# Designing a minibinder against a Marinomonas RimI-like enzyme

The starting design is a helical, 64-residue minibinder set against the ribosomal protein S18 acetylase RimI-like enzyme from Marinomonas.

Target: MRIRTATFNDLDKMAYLSAQIQQDQYEFEPELFLVPDDVGDKEYKRYWKQILNGKDNRVFVAEIDGDIKGYISAHIIRFNMPFMVSKNLGRIGTIVVSRTMQRSGVGRSLSEHAEQWLISVGAEAVALEVLEKNKDAQSFYTTQGYRARTRTLSKNLSEH

Starting design: MNEQLERVKKIYEKYKKNGGKLSEDDRAFVKGFAKVAAMEGDWQYVQQLAPLEVVKFIFKVAKQ

In silico complex, binder last:
């Protein structure tokens, strides 16, 4: 297994893998996420083609036997907020591992590599979003030293 | 994210100067930015880092 910086040649595989997480998001929370579509995949690739591995963001891929089995996106946000602690905050955006390679250490290797890059660009902390119903992802991140800081609570007000 | 949002702001300024017209590349960039921000849970940060008129512009373009 090799973790490396993504290139333009990886965009098709990234889009394919991102469809997996988009489907998972919809299945976990169909009231929050739309069903994935092909138009979204085209726009996803065009966006990444323009910004891949910029000053404030990086994408790493996991390559196994010449095939891409996962990727992680990370970026840094530099806050200057009044009345709050100002931080360079690392963000894990997307982490996805092919369903055939789950629980094989690929996700951990991707996250460790992204965290090292975030440290190298001055991140003082790292944060991510995990759906409440996604217990496997919660367990994965808890094992790596993440802890919940806030919760978003909601209530439907529609009758039925 | 800061670089990407600065590009969106520049696209917005150009959009205002061009009578509300966007090139295909600029439209695709704004839509892709919005999609990735939604996937990654970053809208709270976009709203903190951008003026409201820019946020409204992103939503308008993303719905097209």
């Amino acid at each position: 297994m090799r973790i490396r910086t993504a290139t333009f040649n990886d965009l098709d595989k990234m889009a394919y893998l991102s469809a997996q997480i988009q489907q998972d998001q919809y299945e976990f929370e169909p009231e929050l996420f739309l069903v994935p579509d092909d138009v979204g995949d085209k726009e996803y690739k065009r966006y990444w083609k323009q910004i891949l591995n910029g000053k404030d963001n990086r994408v790493f891929v996991a390559e196994i036997d010449g095939d891409i089995k996962g990727y992680i996106s990370a970026h840094i946000i530099r806050f200057n907020m009044p009345f709050m602690v100002s931080k360079n905050l690392g963000r894990i955006g997307t982490i996805v591992v092919s369903r055939t390679m789950q629980r094989s250490g690929v996700g951990r290797s991707l996250s460790e590599h992204a965290e090292q890059w975030l440290i190298s660009v001055g991140a003082e902390a790292v944060a991510l979003e995990v759906l409440e119903k996604n217990k496997d992802a919660q367990s994965f991140y808890t094992t790596q030293g993440y802890r919940a800081r806030t919760r978003t609570l909601s209530k439907n007000l529609s009758e039925h | 994210m800061n670089e990407q949002l600065e590009r969106v702001k520049k696209i917005y300024e150009k959009y205002k100067k061009n009578g509300g017209k966007l090139s295909e590349d600029d439209r695709a960039f704004v839509k892709g930015f919005a999609k990735v921000a939604a996937m990654e849970g970053d809208w709270q940060y976009v709203q903190q880092l951008a003026p409201l008129e820019v946020v409204k512009f992103i939503f308008k373009v993303a719905k097209q």

Every structure and binding outcome described here is computed, not measured.

The binder's second helix lays Phe29, Phe33 and Val36 against a target helix bearing Tyr44, Tyr47 and Ile51. Binder Glu40, Asp42 and Tyr45 reach the target's strands around Arg91, while the first helix meets target residues 50–57. Substitutions are always in the binder, and each design is built from and compared with the incumbent, the best so far.

## Design 1

Lys35 hydrogen-bonds to target Gln22, and Gln48 grazes target Phe79 and Met81. What does K35R/Q48M do?

Prediction: Binding is essentially unchanged. Arg35 keeps the hydrogen bond and adds target Pro36 and a salt bridge to Asp41, and Met48 rests on target Met81, without net benefit.

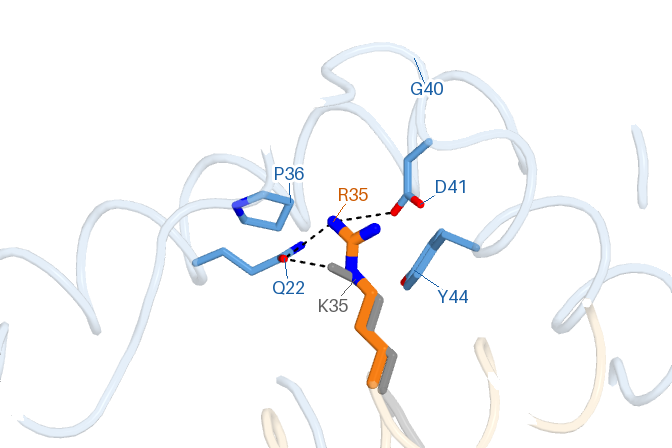
K35R near target Gln22 and Asp41, with the old side chain gray, the new one orange and target residues blue. Each close-up shows one of several predicted models, with close polar atoms joined by dashes; the description keeps to bonds found in a majority of the models.

## Design 2

Val36 sits against target Tyr44, Tyr47 and Trp48, while Glu40 hydrogen-bonds to target Ser73, Thr94 and Arg91. How does V36K/E40F fare?

Prediction: The pair greatly destabilizes the complex, leaving no reliable binding arrangement. Placing a charge among aromatic rings and removing a polar anchor could each be responsible.

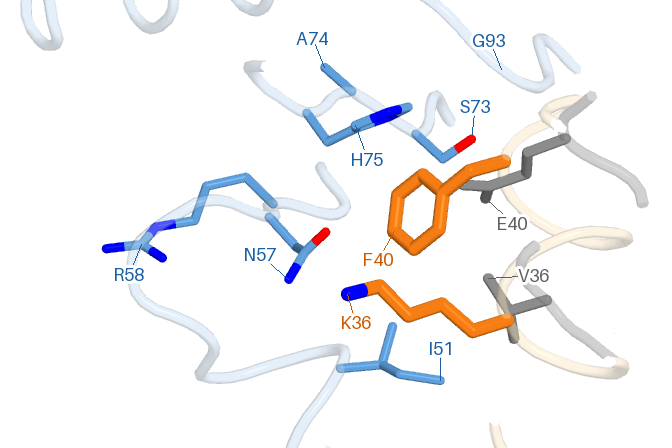
V36K/E40F with target Ile51, Ser73, His75 and Gly93.

## Design 3

Ala28 touches target Arg46, and Tyr45 lies across target Ile77, Phe79, Leu89 and Arg91. What follows from A28R/Y45E?

Prediction: Binding weakens sharply, and the binder's placement becomes uncertain. Arg28 may repel target Arg46, and Glu45 may suit the largely hydrophobic patch poorly.

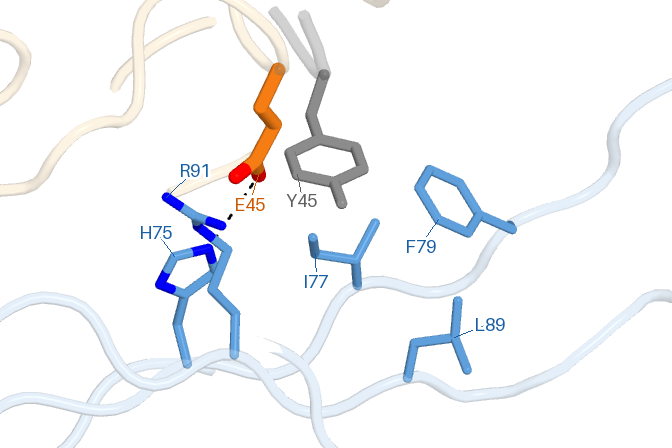
Y45E with target Ile77, Phe79, Leu89 and Arg91.

## Design 4

Gln4 contacts target Ile51 and Asn57, and Val36 meets three target aromatics. What is the effect of Q4W/V36I?

Prediction: Stability stays about level. Trp4 only brushes target Tyr47 and Ile51, while Ile36 retains all three aromatic partners, as might be expected of a similar branched hydrocarbon.

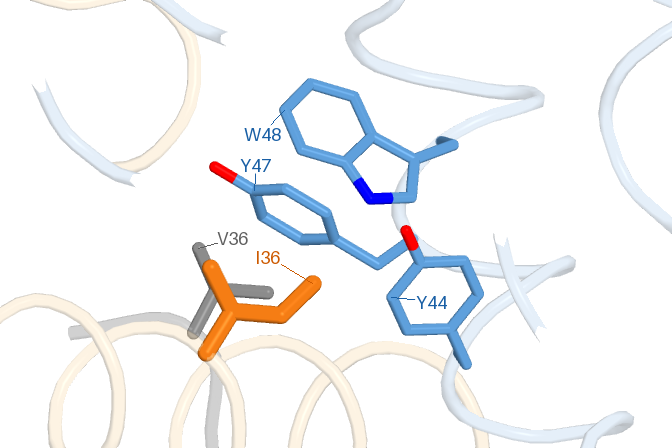
V36I with target Tyr44, Tyr47 and Trp48.

## Design 5

Glu24 forms a salt bridge with target Arg46. What happens with E24N?

Prediction: Binding hardly changes. Asn24 has no lasting partner, so the bridge seems dispensable, perhaps because binder Asp25 also pairs with that arginine.

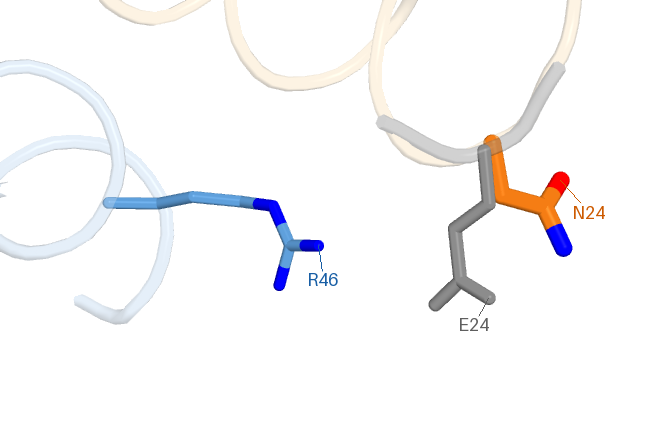
E24N beside target Arg46.

## Design 6

Ala28 rests on target Arg46, and Glu40 bonds to target Ser73, Thr94 and Arg91. How does A28Q/E40D compare?

Prediction: It strengthens binding and becomes the incumbent. Gln28 reaches both Glu43 and Arg46 of the target. The shorter Asp40 gives up target Ser73 but bonds to both side chain and backbone of Thr94. Either substitution could supply the gain.

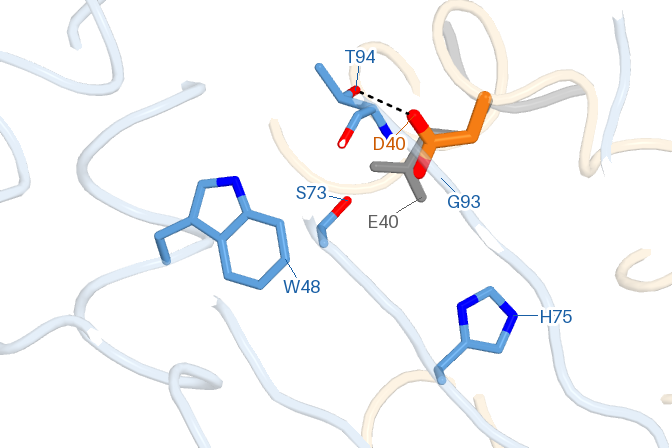
E40D with target Ser73, Gly93 and Thr94.

## Design 7

Val36 now rests on target Tyr44 and Tyr47. What does V36P bring?

Prediction: The complex is severely destabilized, with no dependable docked position. Proline lacks a backbone amide hydrogen and probably distorts the main binding helix.

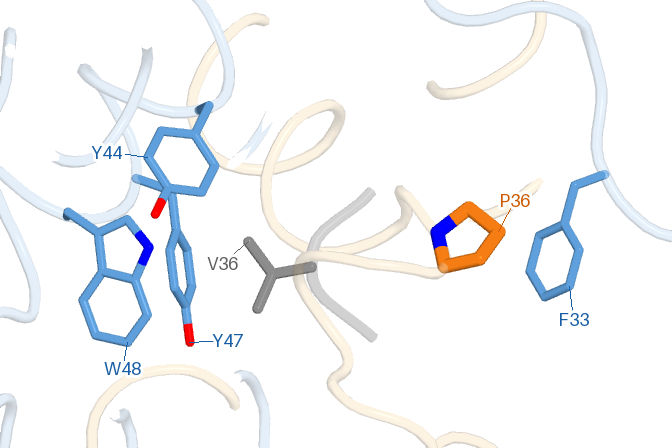
V36P overlaid on the earlier design's pose, with target Tyr44, Tyr47 and Trp48.

## Design 8

In this incumbent, Lys35 pairs with target Asp37 and Asp41, and Gln48 contacts target Met81. What does K35R/Q48M do here?

Prediction: It leaves binding much as it was. Arg35 trades target Asp37 for Gln22, and Met48 keeps the same neighbor, apparently an even exchange.

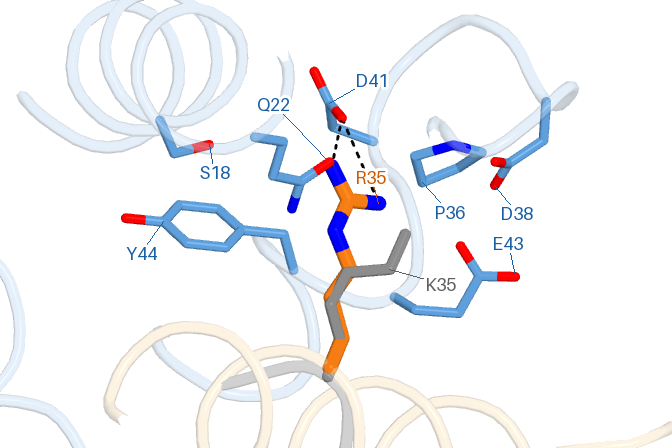
K35R with target Gln22 and Asp41.

## Design 9

Glu3 touches target Ile51 and Gly54 and bonds to the Lys55 backbone, near Asp56. Gln44 hydrogen-bonds to target Glu129. Where does E3R/Q44L lead?

Prediction: Binding weakens. Arg3 lies against the like-charged target Lys55, and Leu44 loses the hydrogen bond without finding another partner. Both changes may contribute.

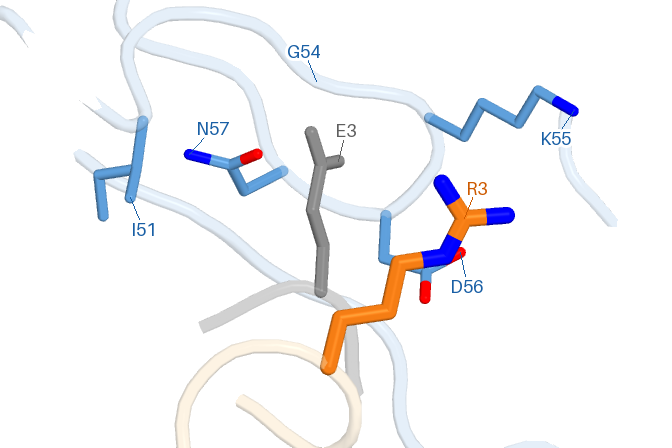
E3R with target Gly54, Lys55 and Asp56.

## Design 10

Asn2 makes only glancing contact with target Asp56. What comes of N2W?

Prediction: This substitution stabilizes the complex and is carried forward. Trp2 takes over target His75 and Ile77 from binder Met1, which now forms a backbone hydrogen bond with target Arg78. The broad indole ring probably covers this strand surface better.

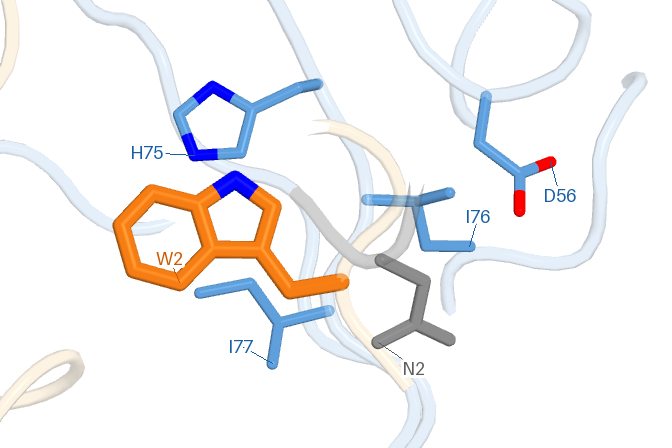
N2W with target Asp56, His75 and Ile77.

## Design 11

Val36 contacts target Tyr44 and Tyr47, while Asp42 bonds to target His75 and Arg91. How does V36T/D42E perform?

Prediction: Binding is much weaker. Glu42 keeps both partners, and Thr36 shifts from target Tyr44 to Trp48. A hydroxyl among the rings is a plausible cause, though the longer acid may also matter.

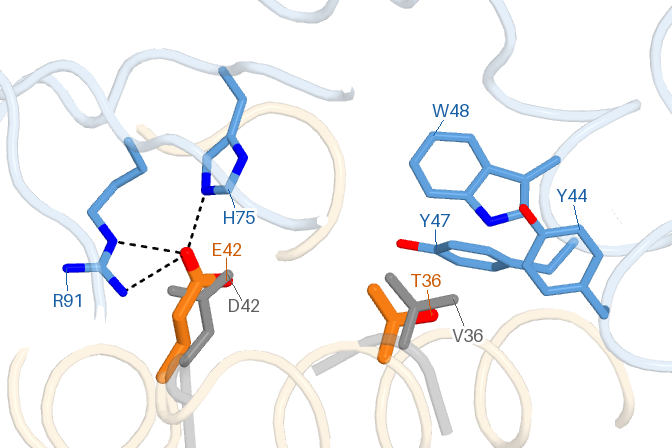
V36T/D42E with target Tyr44, Tyr47, Trp48, His75 and Arg91.

## Design 12

Lys35 now touches target Gly40, and Val36 lies on the two target tyrosines. What about K35R/V36T?

Prediction: The complex loses a great deal of stability. Arg35 bonds to target Gln22, while Thr36 retains only target Tyr47. Two setbacks sharing threonine suggest that position 36 needs a nonpolar side chain.

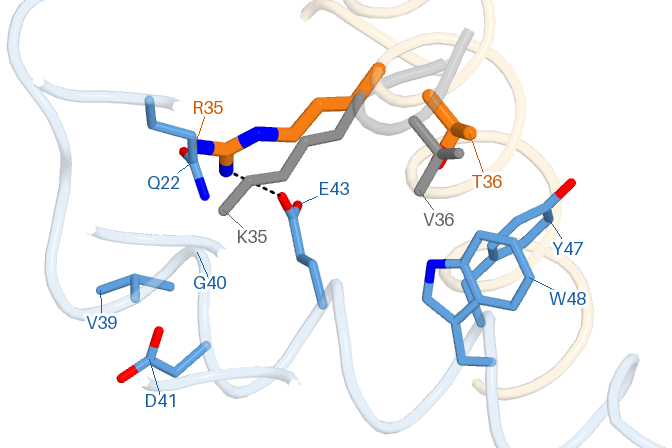
K35R/V36T with target Gln22, Tyr47 and Trp48.

## Design 13

With Lys35 against target Gly40, what does K35R do alone?

Prediction: It weakens binding, although Arg35 engages target Gln22, Gly40, Asp41 and Tyr44. These contacts do not explain the loss. The drop is smaller than in design 12, pointing to an added cost from Thr36 there.

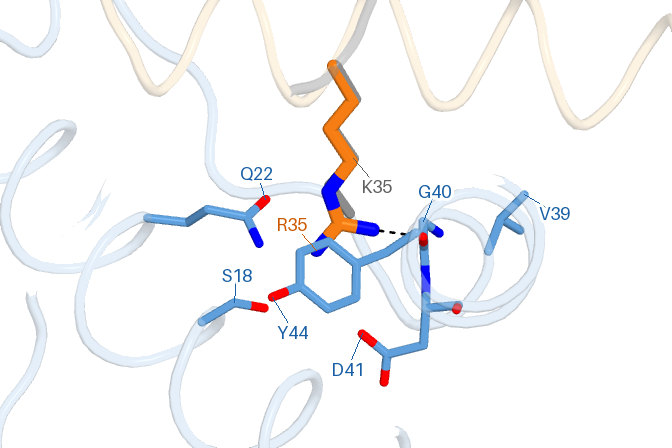
K35R with target Gln22, Gly40, Asp41 and Tyr44.

## Design 14

Phe29 nestles against target Tyr47, Gln50 and Ile51, and Gln48 skims target Phe79. What results from F29Y/Q48E?

Prediction: The pair strongly destabilizes the complex. Both residues keep their neighbors, though binder Gln4 loses its hold on target Tyr47. The added hydroxyl or charge may be costly, but the contacts do not settle which.

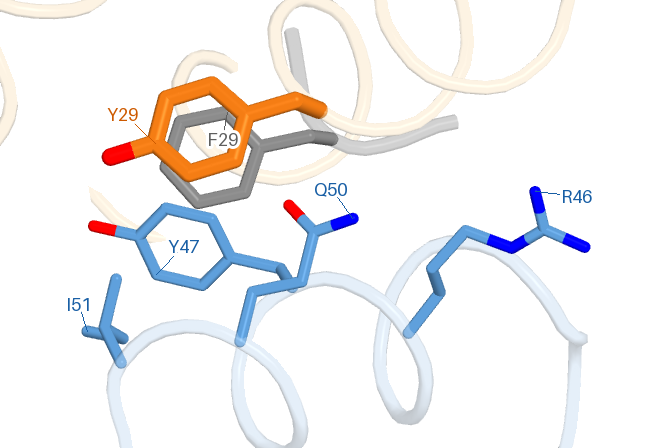
F29Y with target Tyr47, Gln50 and Ile51.

## Design 15

Arg7 lightly touches target Gln50 and Ile51, and Lys35 meets target Gly40. How does R7S/K35R turn out?

Prediction: There is no appreciable change in binding. Ser7 grazes target Gln50, and Arg35 bonds to target Gln22 and Gly40. Since K35R alone was unfavorable, Ser7 may be compensating.

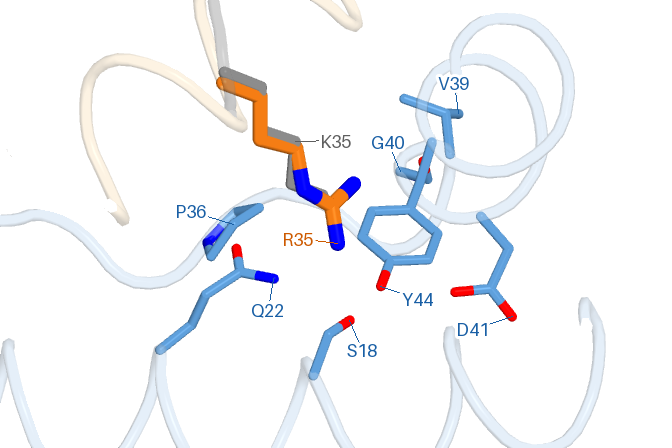
K35R with target Gln22 and Gly40.

## Design 16

Arg7 lies at the fringe of target Gln50 and Ile51, and Gln48 at the edge of target Phe79. What does R7Q/Q48N do?

Prediction: Binding strengthens, making this the incumbent. Gln7 only brushes target Gln50 and Asn48 has no persistent partner, so new contacts do not account for the improvement.

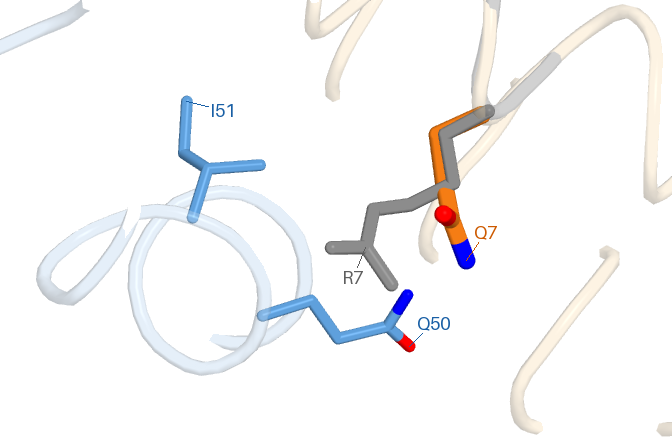
R7Q with target Gln50 and Ile51.

## Design 17

Gln4 hydrogen-bonds to target Tyr47 and presses against it and Ile51. What is the consequence of Q4L?

Prediction: The complex is far less stable, and no trustworthy arrangement emerges. Losing the hydrogen bond may matter in this incumbent, but tryptophan was tolerated here in design 4, so a polar residue is not always required.

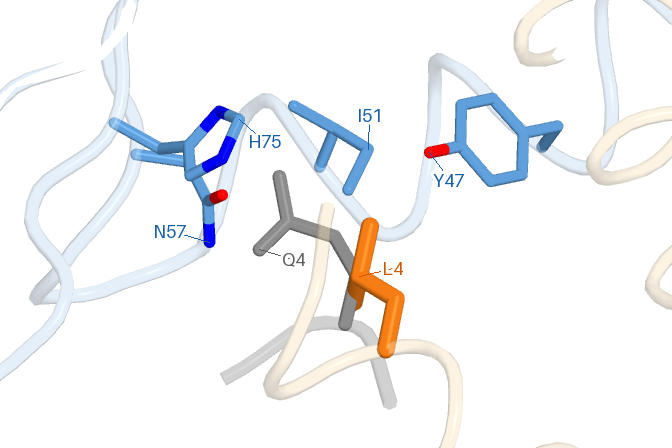
Q4L with target Tyr47 and Ile51.

## Design 18

Gln28 spans target Lys42, Glu43 and Arg46. How does Q28S fare?

Prediction: Binding weakens. Ser28 reaches only target Arg46, as the original alanine did, suggesting that glutamine's length helps it cover this charged surface.

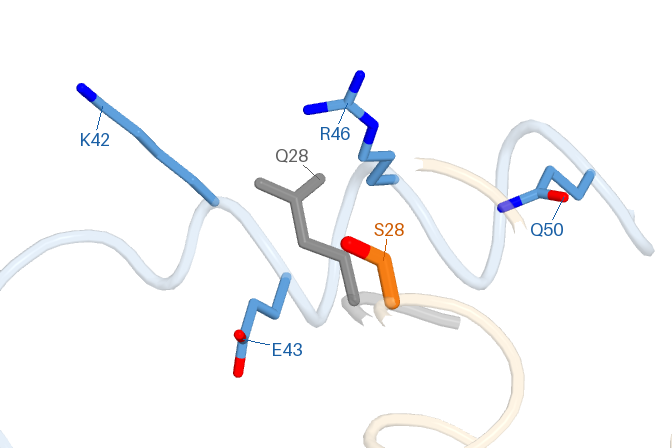
Q28S with target Lys42, Glu43 and Arg46.

## Design 19

Asp42 hydrogen-bonds to target His75 and forms a salt bridge with target Arg91, while Leu49 rests on target Phe79. What does D42Q/L49V do?

Prediction: Together they greatly weaken binding. Neutral Gln42 scarcely reaches target Arg91, and the shorter Val49 leaves target Phe79, merely grazing Met81. Either loss could be to blame.

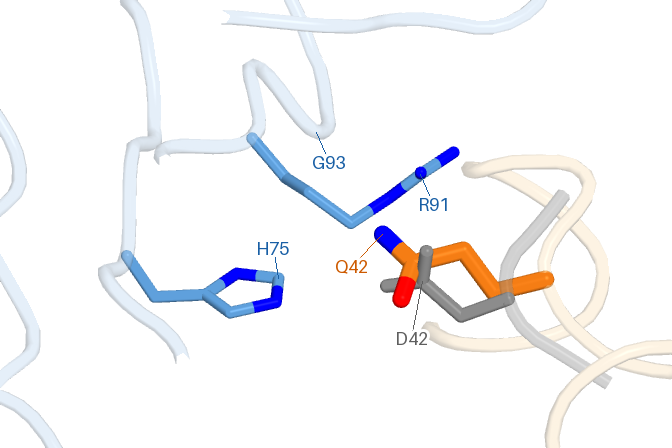
D42Q with target His75 and Arg91.

## The best design and what the target wants

Design 16 is the overall best, carrying N2W/R7Q/A28Q/E40D/Q48N. It is predicted to bind much more strongly than the start, with a confidently modelled interface.

Final design: MWEQLEQVKKIYEKYKKNGGKLSEDDRQFVKGFAKVAAMDGDWQYVQNLAPLEVVKFIFKVAKQ

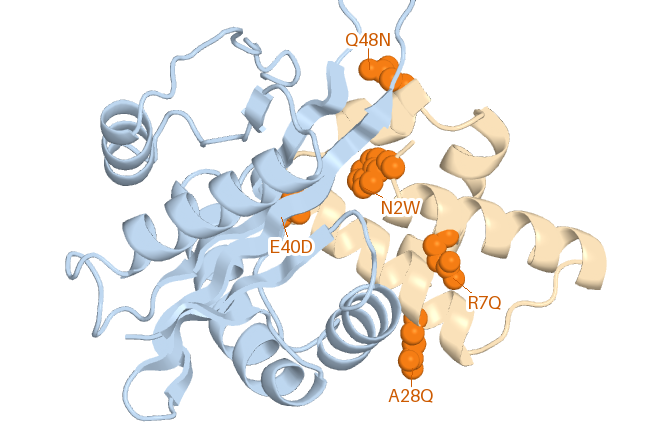
The final complex, with the target pale blue, the binder pale orange and side chains that differ from the start as orange spheres.

The predictions favor a hydrophobic face on the binder's second helix, with Phe29, Phe33 and Val36 gathered around target Tyr47. Position 36 suits a branched hydrocarbon, valine or isoleucine, while designs with threonine, lysine or proline there fare badly. A long, neutral, polar Gln28 suits the neighboring charged surface better than serine.

On the target's strands, the predictions favor Trp2 over His75 and Ile77, and short acids at binder positions 40 and 42, facing target Thr94 and Arg91. Binder Tyr45 and Leu49 cover the adjacent hydrophobic patch. The evidence for positions 29, 40, 42, 45 and 49 comes from paired substitutions, so their individual roles are less certain.

Elsewhere, the predictions favor keeping binder Glu3, Gln4, Lys35 and Gln44, with neutral amides at 7 and 48. Leucine at 4 is best avoided, and arginine at 35 shows that extra contacts need not improve predicted binding.